A binder for this TlpA family protein disulfide reductase, from the Bacteroidota/Chlorobiota group, faces a mixed surface. Its loops expose tryptophan, proline and methionine, while a nearby helix sets leucine and phenylalanine among charged side chains. The problem is to cover the nonpolar groups without burying charges that have no partner.

Target sequence: MTLRTLSLPIIALLLAGCGDAKNDKNAPAAGNARYVQNVSHVIEAGPAAGTKAPDFSWYDGNGAKVSLSEVAKDRPVLINFWATWCGPCVREIPDLVALNEEYAAKGALIIGVSVDQDDDALTLVSDFAKEKGMTYPVIIDNGGIAKAYGGIQGIPTTFYVDRNGVIRNTLVGMRDKETFAKEFDAVM

Starting minibinder: ELEILMDFFFMPDDGSNPGKKSPKELMKKLGVSTFKELFEKEDKFWEEYKDEYYKKREERLKKKK

Backbone model:
């Protein structure tokens, strides 16, 4: 008695082959030490959005895909365009670090957008950010974020975004801590 | 090394960047191999020359007025 019902087990074997799908199949290697340092490449930038801050996405320190609109929901945001090769940008970083420590407890968010384009930008910016104590998210742009935000004429450039995602002010050039705090308070 | 740090920090803030000067090239010119060493030199330079930076910035703002 050899009725060939073994063809049905082939279907079961295919189901067993799906058992390793615990992680996102197409996500970059999440959880490397660089990602835990809150530095990542941009995944995608949305289009210009009039007075609203254009959206963009990245992988967070846990390997989850997140976006500006998700992490900044009901939160004021300071978005700082900078690069490691920009001396005036580098001069602002201690003040931004101090503001992040003070304003994160108030629900505000600081995001750095690096325009570094070196082939090793992820390593470069991650090592730089670690030594500077930049614990806030730093997203390495591919040009898409800058384009959506109006093309970014020069750096540093800082956008102040209110709780509704509306850009309330934009400052071009280096600023001191008092100015950063004043502008941040205006969008709280 | 003074001229190197002057060029780095006194970049134009009007969008006319003179071209990319990677941190690796800056560190090579300054003879340092870590960001810690680089930032120590940058901090020392800034403490000594920050008044000159703000003086030049104020002069630019007066011309704009």
């Amino acid at each position: 008695m050899t009725l060939r019902t073994l063809s049905l087990p082939i279907i079961a074997l295919l189901l067993a082959g799906c058992g390793d799908a615990k992680n996102d199949k197409n996500a970059p290697a999440a959880g490397n030490a660089r990602y835990v340092q809150n530095v990542s490449h941009v995944i995608e930038a949305g289009p210009a959005a009039g007075t609203k801050a254009p959206d963009f996405s990245w992988y967070d320190g846990n390997g989850a895909k997140v976006s500006l609109s998700e992490v900044a929901k009901d939160r004021p945001v300071l978005i700082n365009f900078w690069a490691t090769w920009c001396g005036p940008c580098v001069r602002e970083i201690p003040d931004l670090v101090a503001l992040n420590e003070e304003y994160a407890a108030k629900g505000a968010l600081i995001i750095g957008v690096s325009v570094d384009q070196d082939d090793d930008a992820l390593t470069l910016v991650s090592d730089f950010a670690k030594e500077k104590g930049m614990t806030y998210p730093v997203i390495i742009d591919n040009g898409g974020i800058a384009k959506a935000y109006g093309g970014i004429q020069g750096i540093p450039t800082t956008f102040y975004v209110d709780r509704n995602g509306v850009i309330r002010n934009t400052l071009v050039g280096m600023r001191d801590k008092e100015t950063f705090a004043k502008e941040f308070d205006a969008v709280m | 090394e003074l001229e190197i740090l002057m060029d780095f920090f006194f970049m134009p803030d009007d969008g006319s960047n003179p071209g990319k000067k990677s941190p690796k090239e800056l560190m090579k010119k300054l003879g340092v191999s870590t960001f810690k060493e680089l930032f120590e030199k940058e901090d020392k330079f800034w403490e000594e020359y920050k008044d000159e930076y703000y003086k030049k910035r104020e002069e630019r703002l007066k011309k704009k007025k």

Structures and binding effects here are a prediction model's presumably sensible guesses, not measurements. The binder has 65 residues, so any higher residue number belongs to the target. Each design modifies the current lead, initially the starting minibinder.

## Design 1: Phe35 and Arg57

Leucine goes in place of both Phe35, which rests on the target's Leu124, Asp127, Phe128 and Glu131, and Arg57, which lies near the like-charged Arg175. The design ranks lower. It has no reliable placement on the target, so contacts cannot show which mutation is responsible.

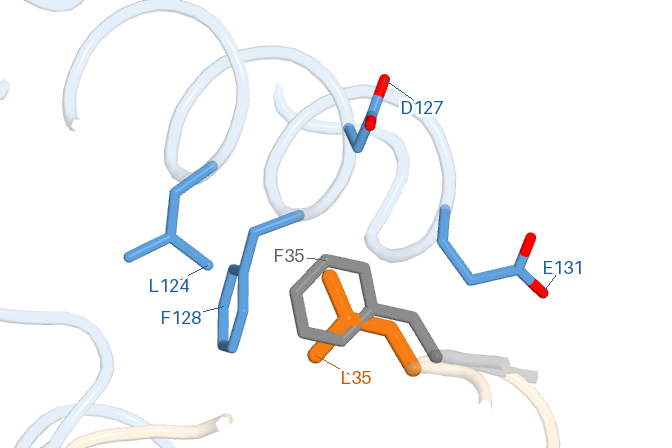
Leucine in place of Phe35, overlaid on the earlier pose near target Leu124 and Phe128, with the old side chain gray, the new one orange and target residues blue. Dashes in these pictures mark polar contacts in a single prediction; only those that persist from model to model count as bonds in the text.

## Design 2: Aromatics of helix 3

Threonine replaces Phe35, valine Phe39, tyrosine Trp46 and histidine Tyr53. Both phenylalanines cover target Phe128 and Glu131, Trp46 meets Arg91 and Met174, and Tyr53 also meets Met174. The predicted effect is strongly negative, with no dependable pose. Shrinking these side chains together probably removes too much packing surface.

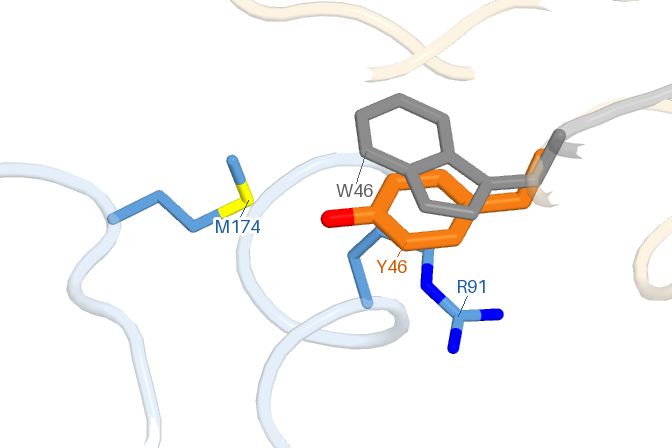
Tyrosine in place of Trp46, overlaid on the earlier pose beside target Arg91 and Met174.

## Design 3: Paired leucines

This design has leucine in place of Phe35 and of Phe39, whose ring lies against target Phe128, Glu131 and Lys132. It is predicted to bind more weakly, and its position is uncertain. Leucine is still nonpolar, which suggests that size or shape also matters.

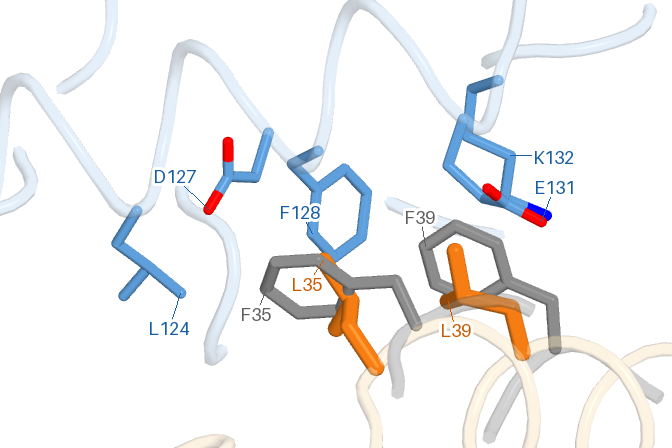
Leucines in place of Phe35 and Phe39, near target Phe128, Glu131 and Lys132.

## Design 4: Phe9 and Lys21

Histidine replaces Phe9, a helix 1 residue touching target Gly87 and Arg91, and glutamate replaces loop residue Lys21, which grazes Trp85. The ranking is essentially unchanged, and neither mutation is kept. His9 retains Arg91, and Glu21 still grazes Trp85. Binder Pro23 gains Phe128 while Asn17 loses Trp85, so small changes may cancel.

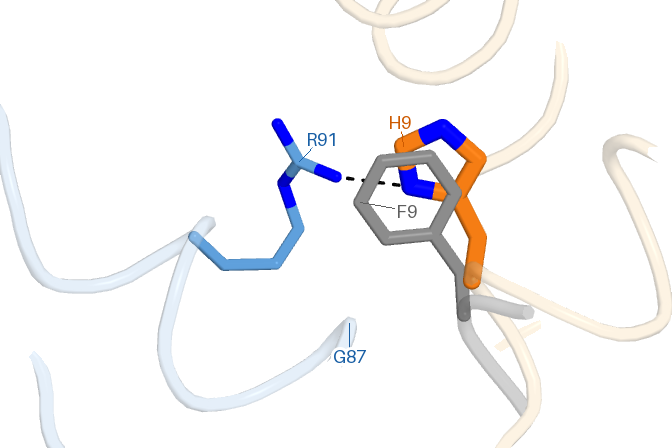
Histidine in place of Phe9, beside target Gly87 and Arg91.

## Design 5: Phe39 and Arg57

Lysine stands in place of Phe39, against target Phe128, Glu131 and Lys132, and alanine in place of Arg57, near Arg175. The design ranks far lower and cannot be placed with confidence. Exchanging a ring for a positive charge beside Lys132 is a plausible cause, though it is not tested alone.

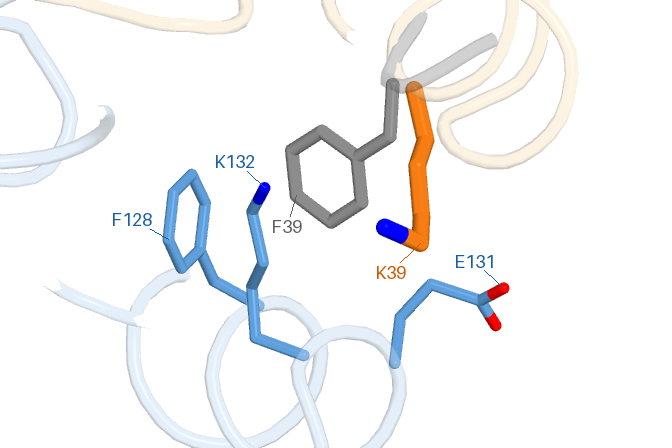
Lysine in place of Phe39, overlaid on the earlier pose near target Phe128, Glu131 and Lys132.

## Design 6: Around the binder's loop

Isoleucine replaces Phe9, alanine Lys20, asparagine Pro23 and glutamate Lys24. Phe9 touches target Gly87 and Arg91, while Lys20 lies on Trp85 and hydrogen-bonds to Gln117. In helix 2, Pro23 meets Thr84 and Leu124, and Lys24 forms a salt bridge with Asp120. Binding is predicted to be much weaker, with no settled pose. Lost packing and repulsion from Asp120 could both contribute.

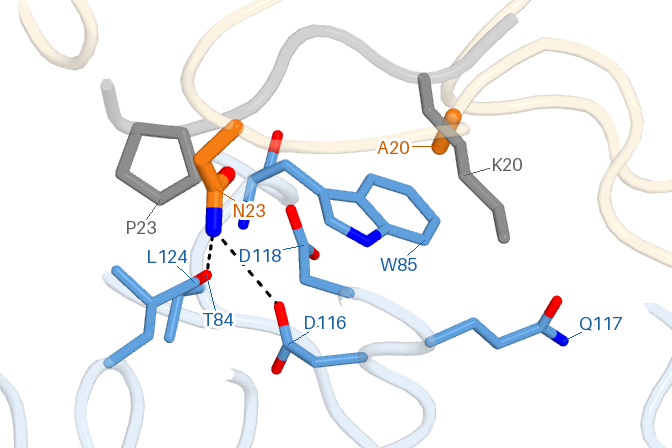
Asparagine in place of Pro23 and alanine in place of Lys20, near target Thr84, Trp85, Gln117 and Leu124.

## Design 7: Asn17 and Lys56

Tyrosine goes in place of Asn17, a loop residue against target Trp85, and arginine in place of Lys56, which has no steady partner. The design ranks higher and becomes the current lead. Tyr17 keeps the Trp85 contact, binder Lys21 now settles against that ring too, and Ser22 hydrogen-bonds to Asp118. A better-seated loop is the likely explanation, although the two mutations cannot be separated.

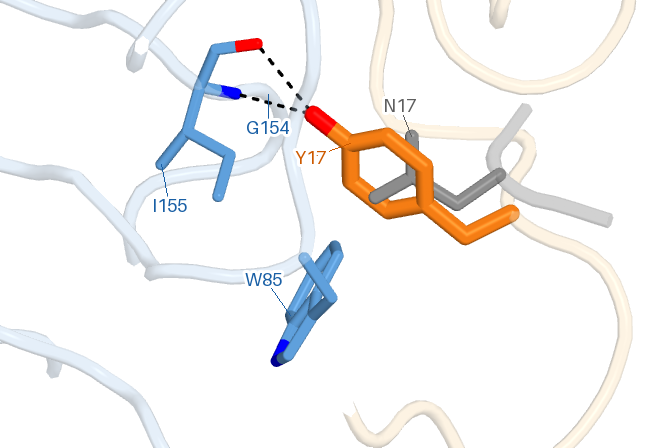
Tyrosine in place of Asn17, with target Trp85, Gly154 and Ile155.

## Design 8: Ser16 and Arg57

Glutamine replaces Ser16, a loop residue without a lasting contact, and leucine replaces Arg57, which in the current lead hydrogen-bonds to the backbone of target Met174. The predicted effect is large and negative. Neither new residue engages the target, and binder Phe8 loses Val90 while Met11 loses Cys86 and Pro88. The damage seems to spread beyond the mutated positions.

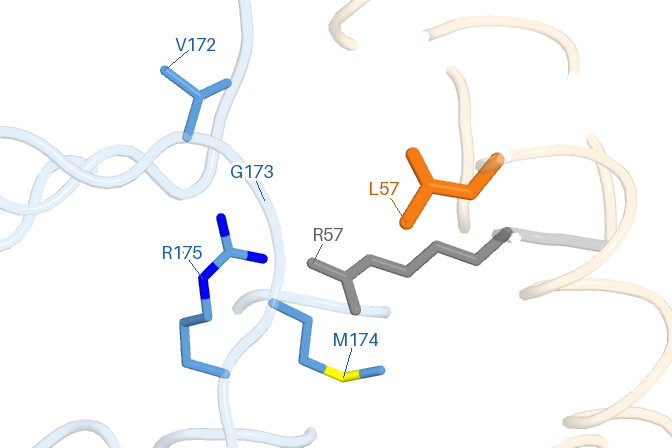
Leucine in place of Arg57, near target Met174 and Arg175.

## Design 9: Rings and hydroxyls

Tyrosines replace Phe9, on target Gly87 and Arg91, and Phe39, on Phe128, Glu131 and Lys132. Glutamine replaces Tyr17, on Trp85, and serine replaces Asp43, which skims Lys132. The design ranks far lower, its pose unresolved. Burying new hydroxyls or removing the loop's ring may be costly.

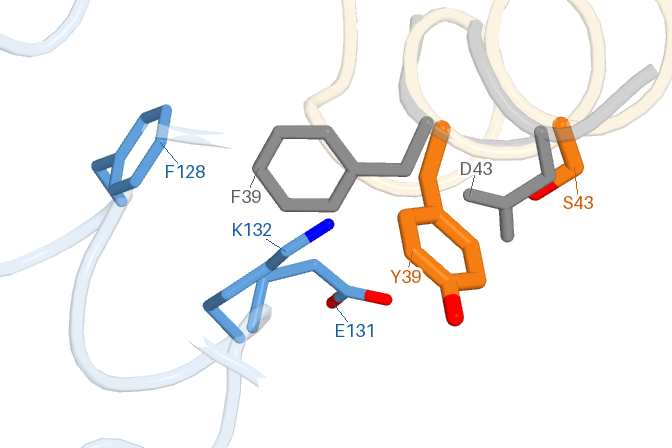
Tyrosine in place of Phe39 and serine in place of Asp43, overlaid on the earlier pose near target Phe128 and Lys132.

## Design 10: Gly15 and helix 3

Proline replaces Gly15, which brushes target Gln153 and Gly154, and tyrosine replaces Phe35, on the Phe128 helix. Arginine replaces Tyr53 and glutamine Arg57, both partners of Met174. The design is predicted to bind much more weakly. No trustworthy complex emerges, but a constrained loop and poorer cover for Met174 are possible causes.

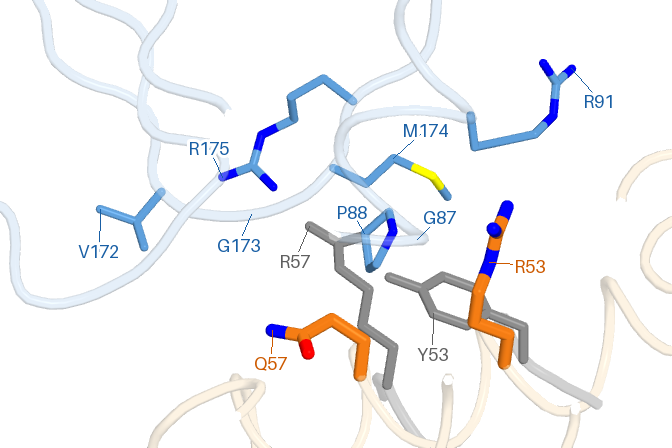
Glutamine in place of Arg57 and arginine in place of Tyr53, overlaid on the earlier pose near target Arg91, Met174 and Arg175.

## Design 11: Helix 1, Lys21 and Phe35

Valine replaces Ile4 and phenylalanine Met6, neither in steady contact with the target. Tyrosine replaces Lys21, on Trp85, and leucine replaces Phe35, on Leu124, Asp127, Phe128 and Glu131. The predicted effect is strongly positive, and all four mutations enter the current lead.

The binder shifts. Tyr21 makes a backbone-to-backbone hydrogen bond with Trp85, and Leu35 keeps the old partners except Leu124. Met11 trades Cys86 for Pro156 and Gly173, and Pro23 gains Phe128, while Phe8 leaves Trp85 and Asp13 leaves Gly173. Since Leu35 also appears in two lower-ranking designs, the gain probably depends on its companions and the new seating.

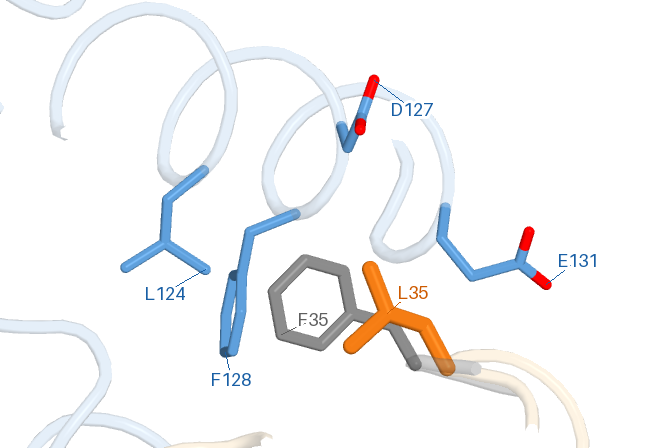
Leucine in place of Phe35, with target Leu124, Asp127, Phe128 and Glu131.

## Design 12: Phe8 and Asp51

Isoleucine goes in place of Phe8, which covers target Cys86 and Gly87, and glutamate in place of Asp51, which has no regular partner. The design ranks far lower and lacks a reliable pose. Phe8 is the likelier cause, since a flat ring can lie closely over glycine's exposed backbone.

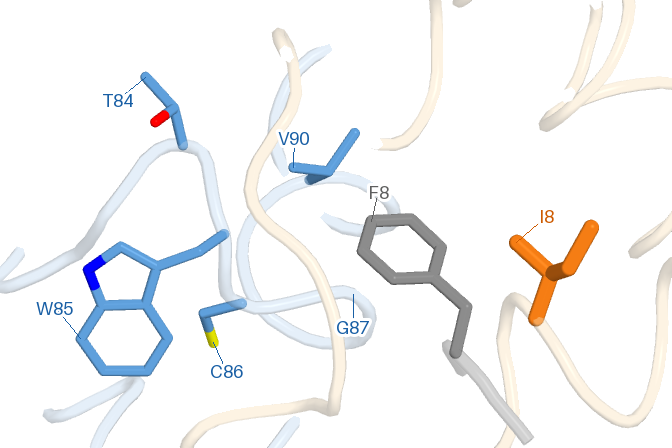
Isoleucine in place of Phe8, overlaid on the earlier pose near target Cys86 and Gly87.

## Design 13: Phe8 and Leu35

Leucine replaces Phe8, on target Cys86 and Gly87, and alanine replaces Leu35, on Asp127, Phe128 and Glu131. Much weaker binding is predicted, again without a clear placement. This fits a preference for a ring at position 8, though alanine may also leave a gap.

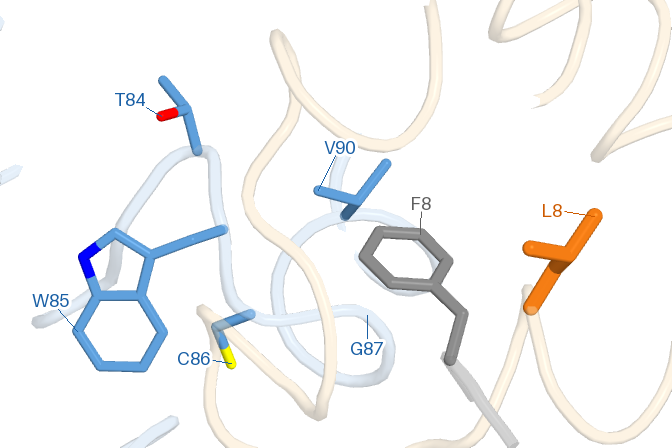
Leucine in place of Phe8, overlaid on the earlier pose near target Cys86 and Gly87.

## Design 14: Nonpolar exchanges

Leucines replace Phe9, on target Gly87 and Arg91, and Gly15, near Gln153 and Gly154. Valine replaces Ser22, which grazes Trp85, and methionine replaces Leu35, on the Phe128 helix. The predicted effect is strongly negative. With the pose in doubt, crowding of the loop is only a guess.

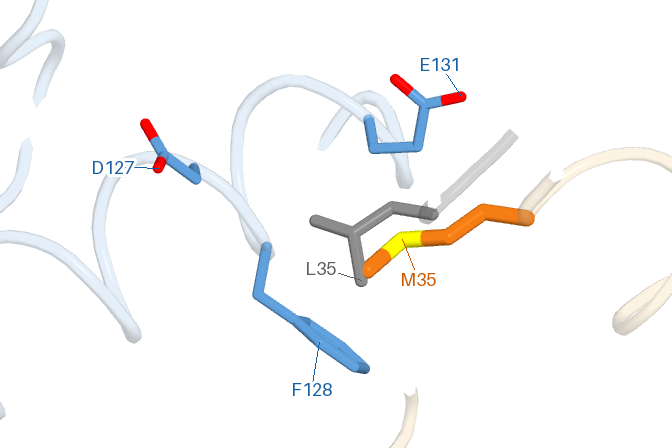
Methionine in place of Leu35, beside target Asp127, Phe128 and Glu131.

## Design 15: Leu26 and Arg57

Glutamine stands in place of Leu26 in helix 2, and leucine in place of Arg57. Neither old residue consistently touches the target in the current lead. The design ranks far lower.

Gln26 merely brushes Trp85, and Leu57 Met174. Binder Phe8 and Pro23 gain Trp85, and Phe8 adds a backbone hydrogen bond to Gly87, but Met11 loses Pro88, Pro156 and Gly173. As in design 8, dislodging Met11 may be the cost, though the contacts do not explain why it happens.

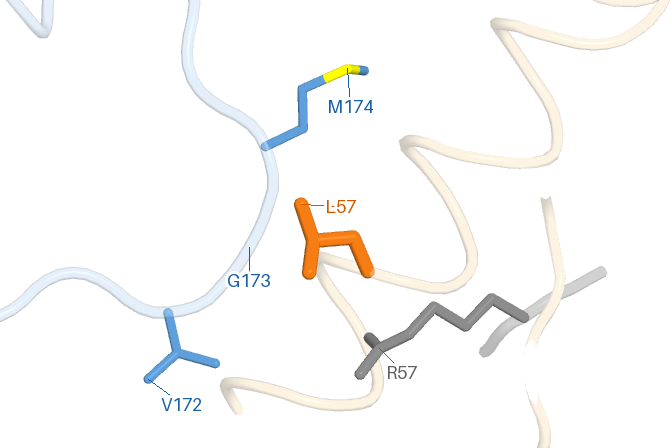
Leucine in place of Arg57 near target Val172, Gly173 and Met174, with the old binder overlaid on the new pose.

## Design 16: Phe8 and Pro23

Proline replaces Phe8, on target Cys86 and Gly87, and alanine replaces Pro23, which nestles among Thr84, Leu124 and Phe128. The design is predicted to bind far more weakly, and no pose is convincing. Proline probably disturbs helix 1 as well as removing the ring, while alanine offers less surface.

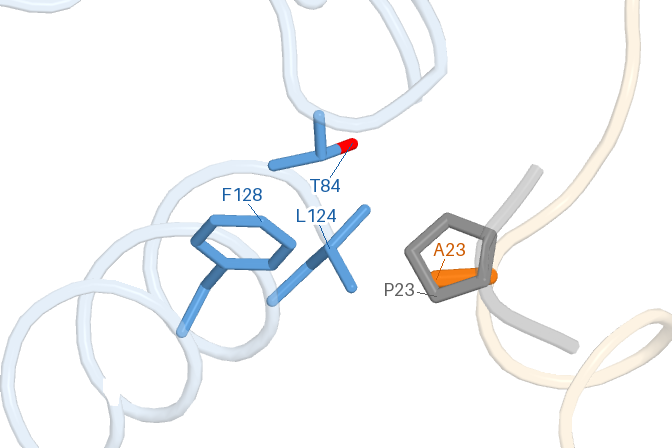
Alanine in place of Pro23, overlaid on the earlier pose among target Thr84, Leu124 and Phe128.

## Design 17: Pro18 and Lys20

In the loop, asparagine replaces Pro18, which touches target Cys86, Pro88 and Ile155, and valine replaces Lys20, which lies on Trp85. The predicted effect is negative. Asn18 finds no steady partner and Val20 scarcely reaches Trp85, so lost packing is the likely reason.

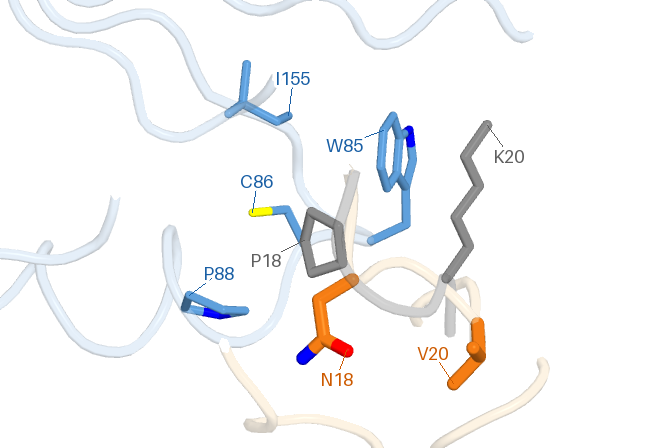
Asparagine in place of Pro18 and valine in place of Lys20, near target Trp85, Cys86, Pro88 and Ile155.

## Design 18: Charges and tyrosines

Arginine replaces Tyr21, the backbone partner of target Trp85. Tyrosines replace Lys24, which skims Asp120, and Phe39, on Phe128, Glu131 and Lys132. Glutamate replaces Asp43, at the edge of Lys132. The design ranks far lower, with an uncertain pose. It shares Tyr39 with design 9, hinting that the hydroxyl fits poorly, but neither design isolates it.

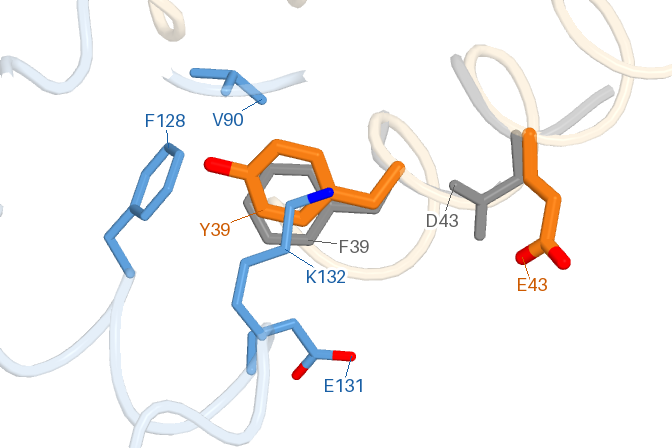
Tyrosine in place of Phe39 and glutamate in place of Asp43, overlaid on the earlier pose near target Phe128, Glu131 and Lys132.

## What the target asks of a binder

Design 11 is the best overall and ranks far above the start. It carries Tyr17 and Arg56 from design 7, together with Val4, Phe6, Tyr21 and Leu35, and its interface is predicted with confidence.

Final sequence: ELEVLFDFFFMPDDGSYPGKYSPKELMKKLGVSTLKELFEKEDKFWEEYKDEYYKRREERLKKKK

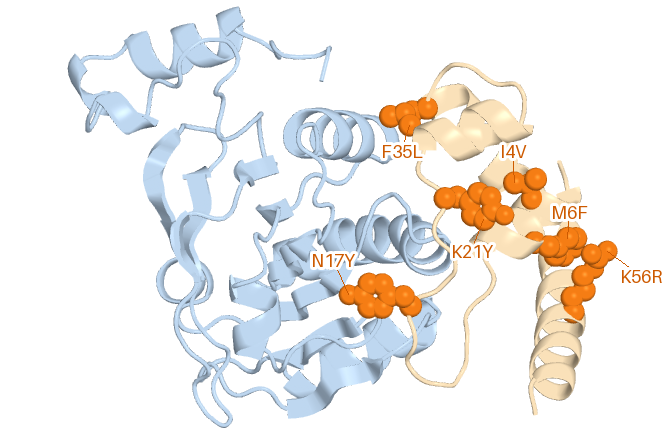
The final complex, with the target pale blue, the binder pale orange and side chains that differ from the start as orange spheres.

The predictions favor close, largely nonpolar cover of the target's loops. They point to a flat ring at binder position 8 over Cys86 and Gly87, and a ring at 9 against Arg91, where histidine appears tolerated. Met11 reaches Pro88, Pro156, Gly173 and Met174, while Pro18 fits against Cys86, Pro88 and Ile155. Around Trp85, the favored arrangement combines aromatic Tyr17, the long chain of Lys20 and a backbone hydrogen bond from Tyr21.

On the target's Phe128 helix, the predictions favor Pro23, phenylalanine at 39 and a sizeable nonpolar residue at 35, with leucine's value depending on context. Binder Glu42 adds a salt bridge to Lys132, and aromatic Trp46 and Tyr53 cover Arg91 and Met174, respectively.

The predictions argue against replacing Phe8 or Phe39, shrinking the helix 3 aromatics together, or disturbing the loop's packing. Every design that replaces Arg57 also ranks lower, even when that residue has no steady target contact. Because all mutations come in groups, these preferences remain inferences about individual positions.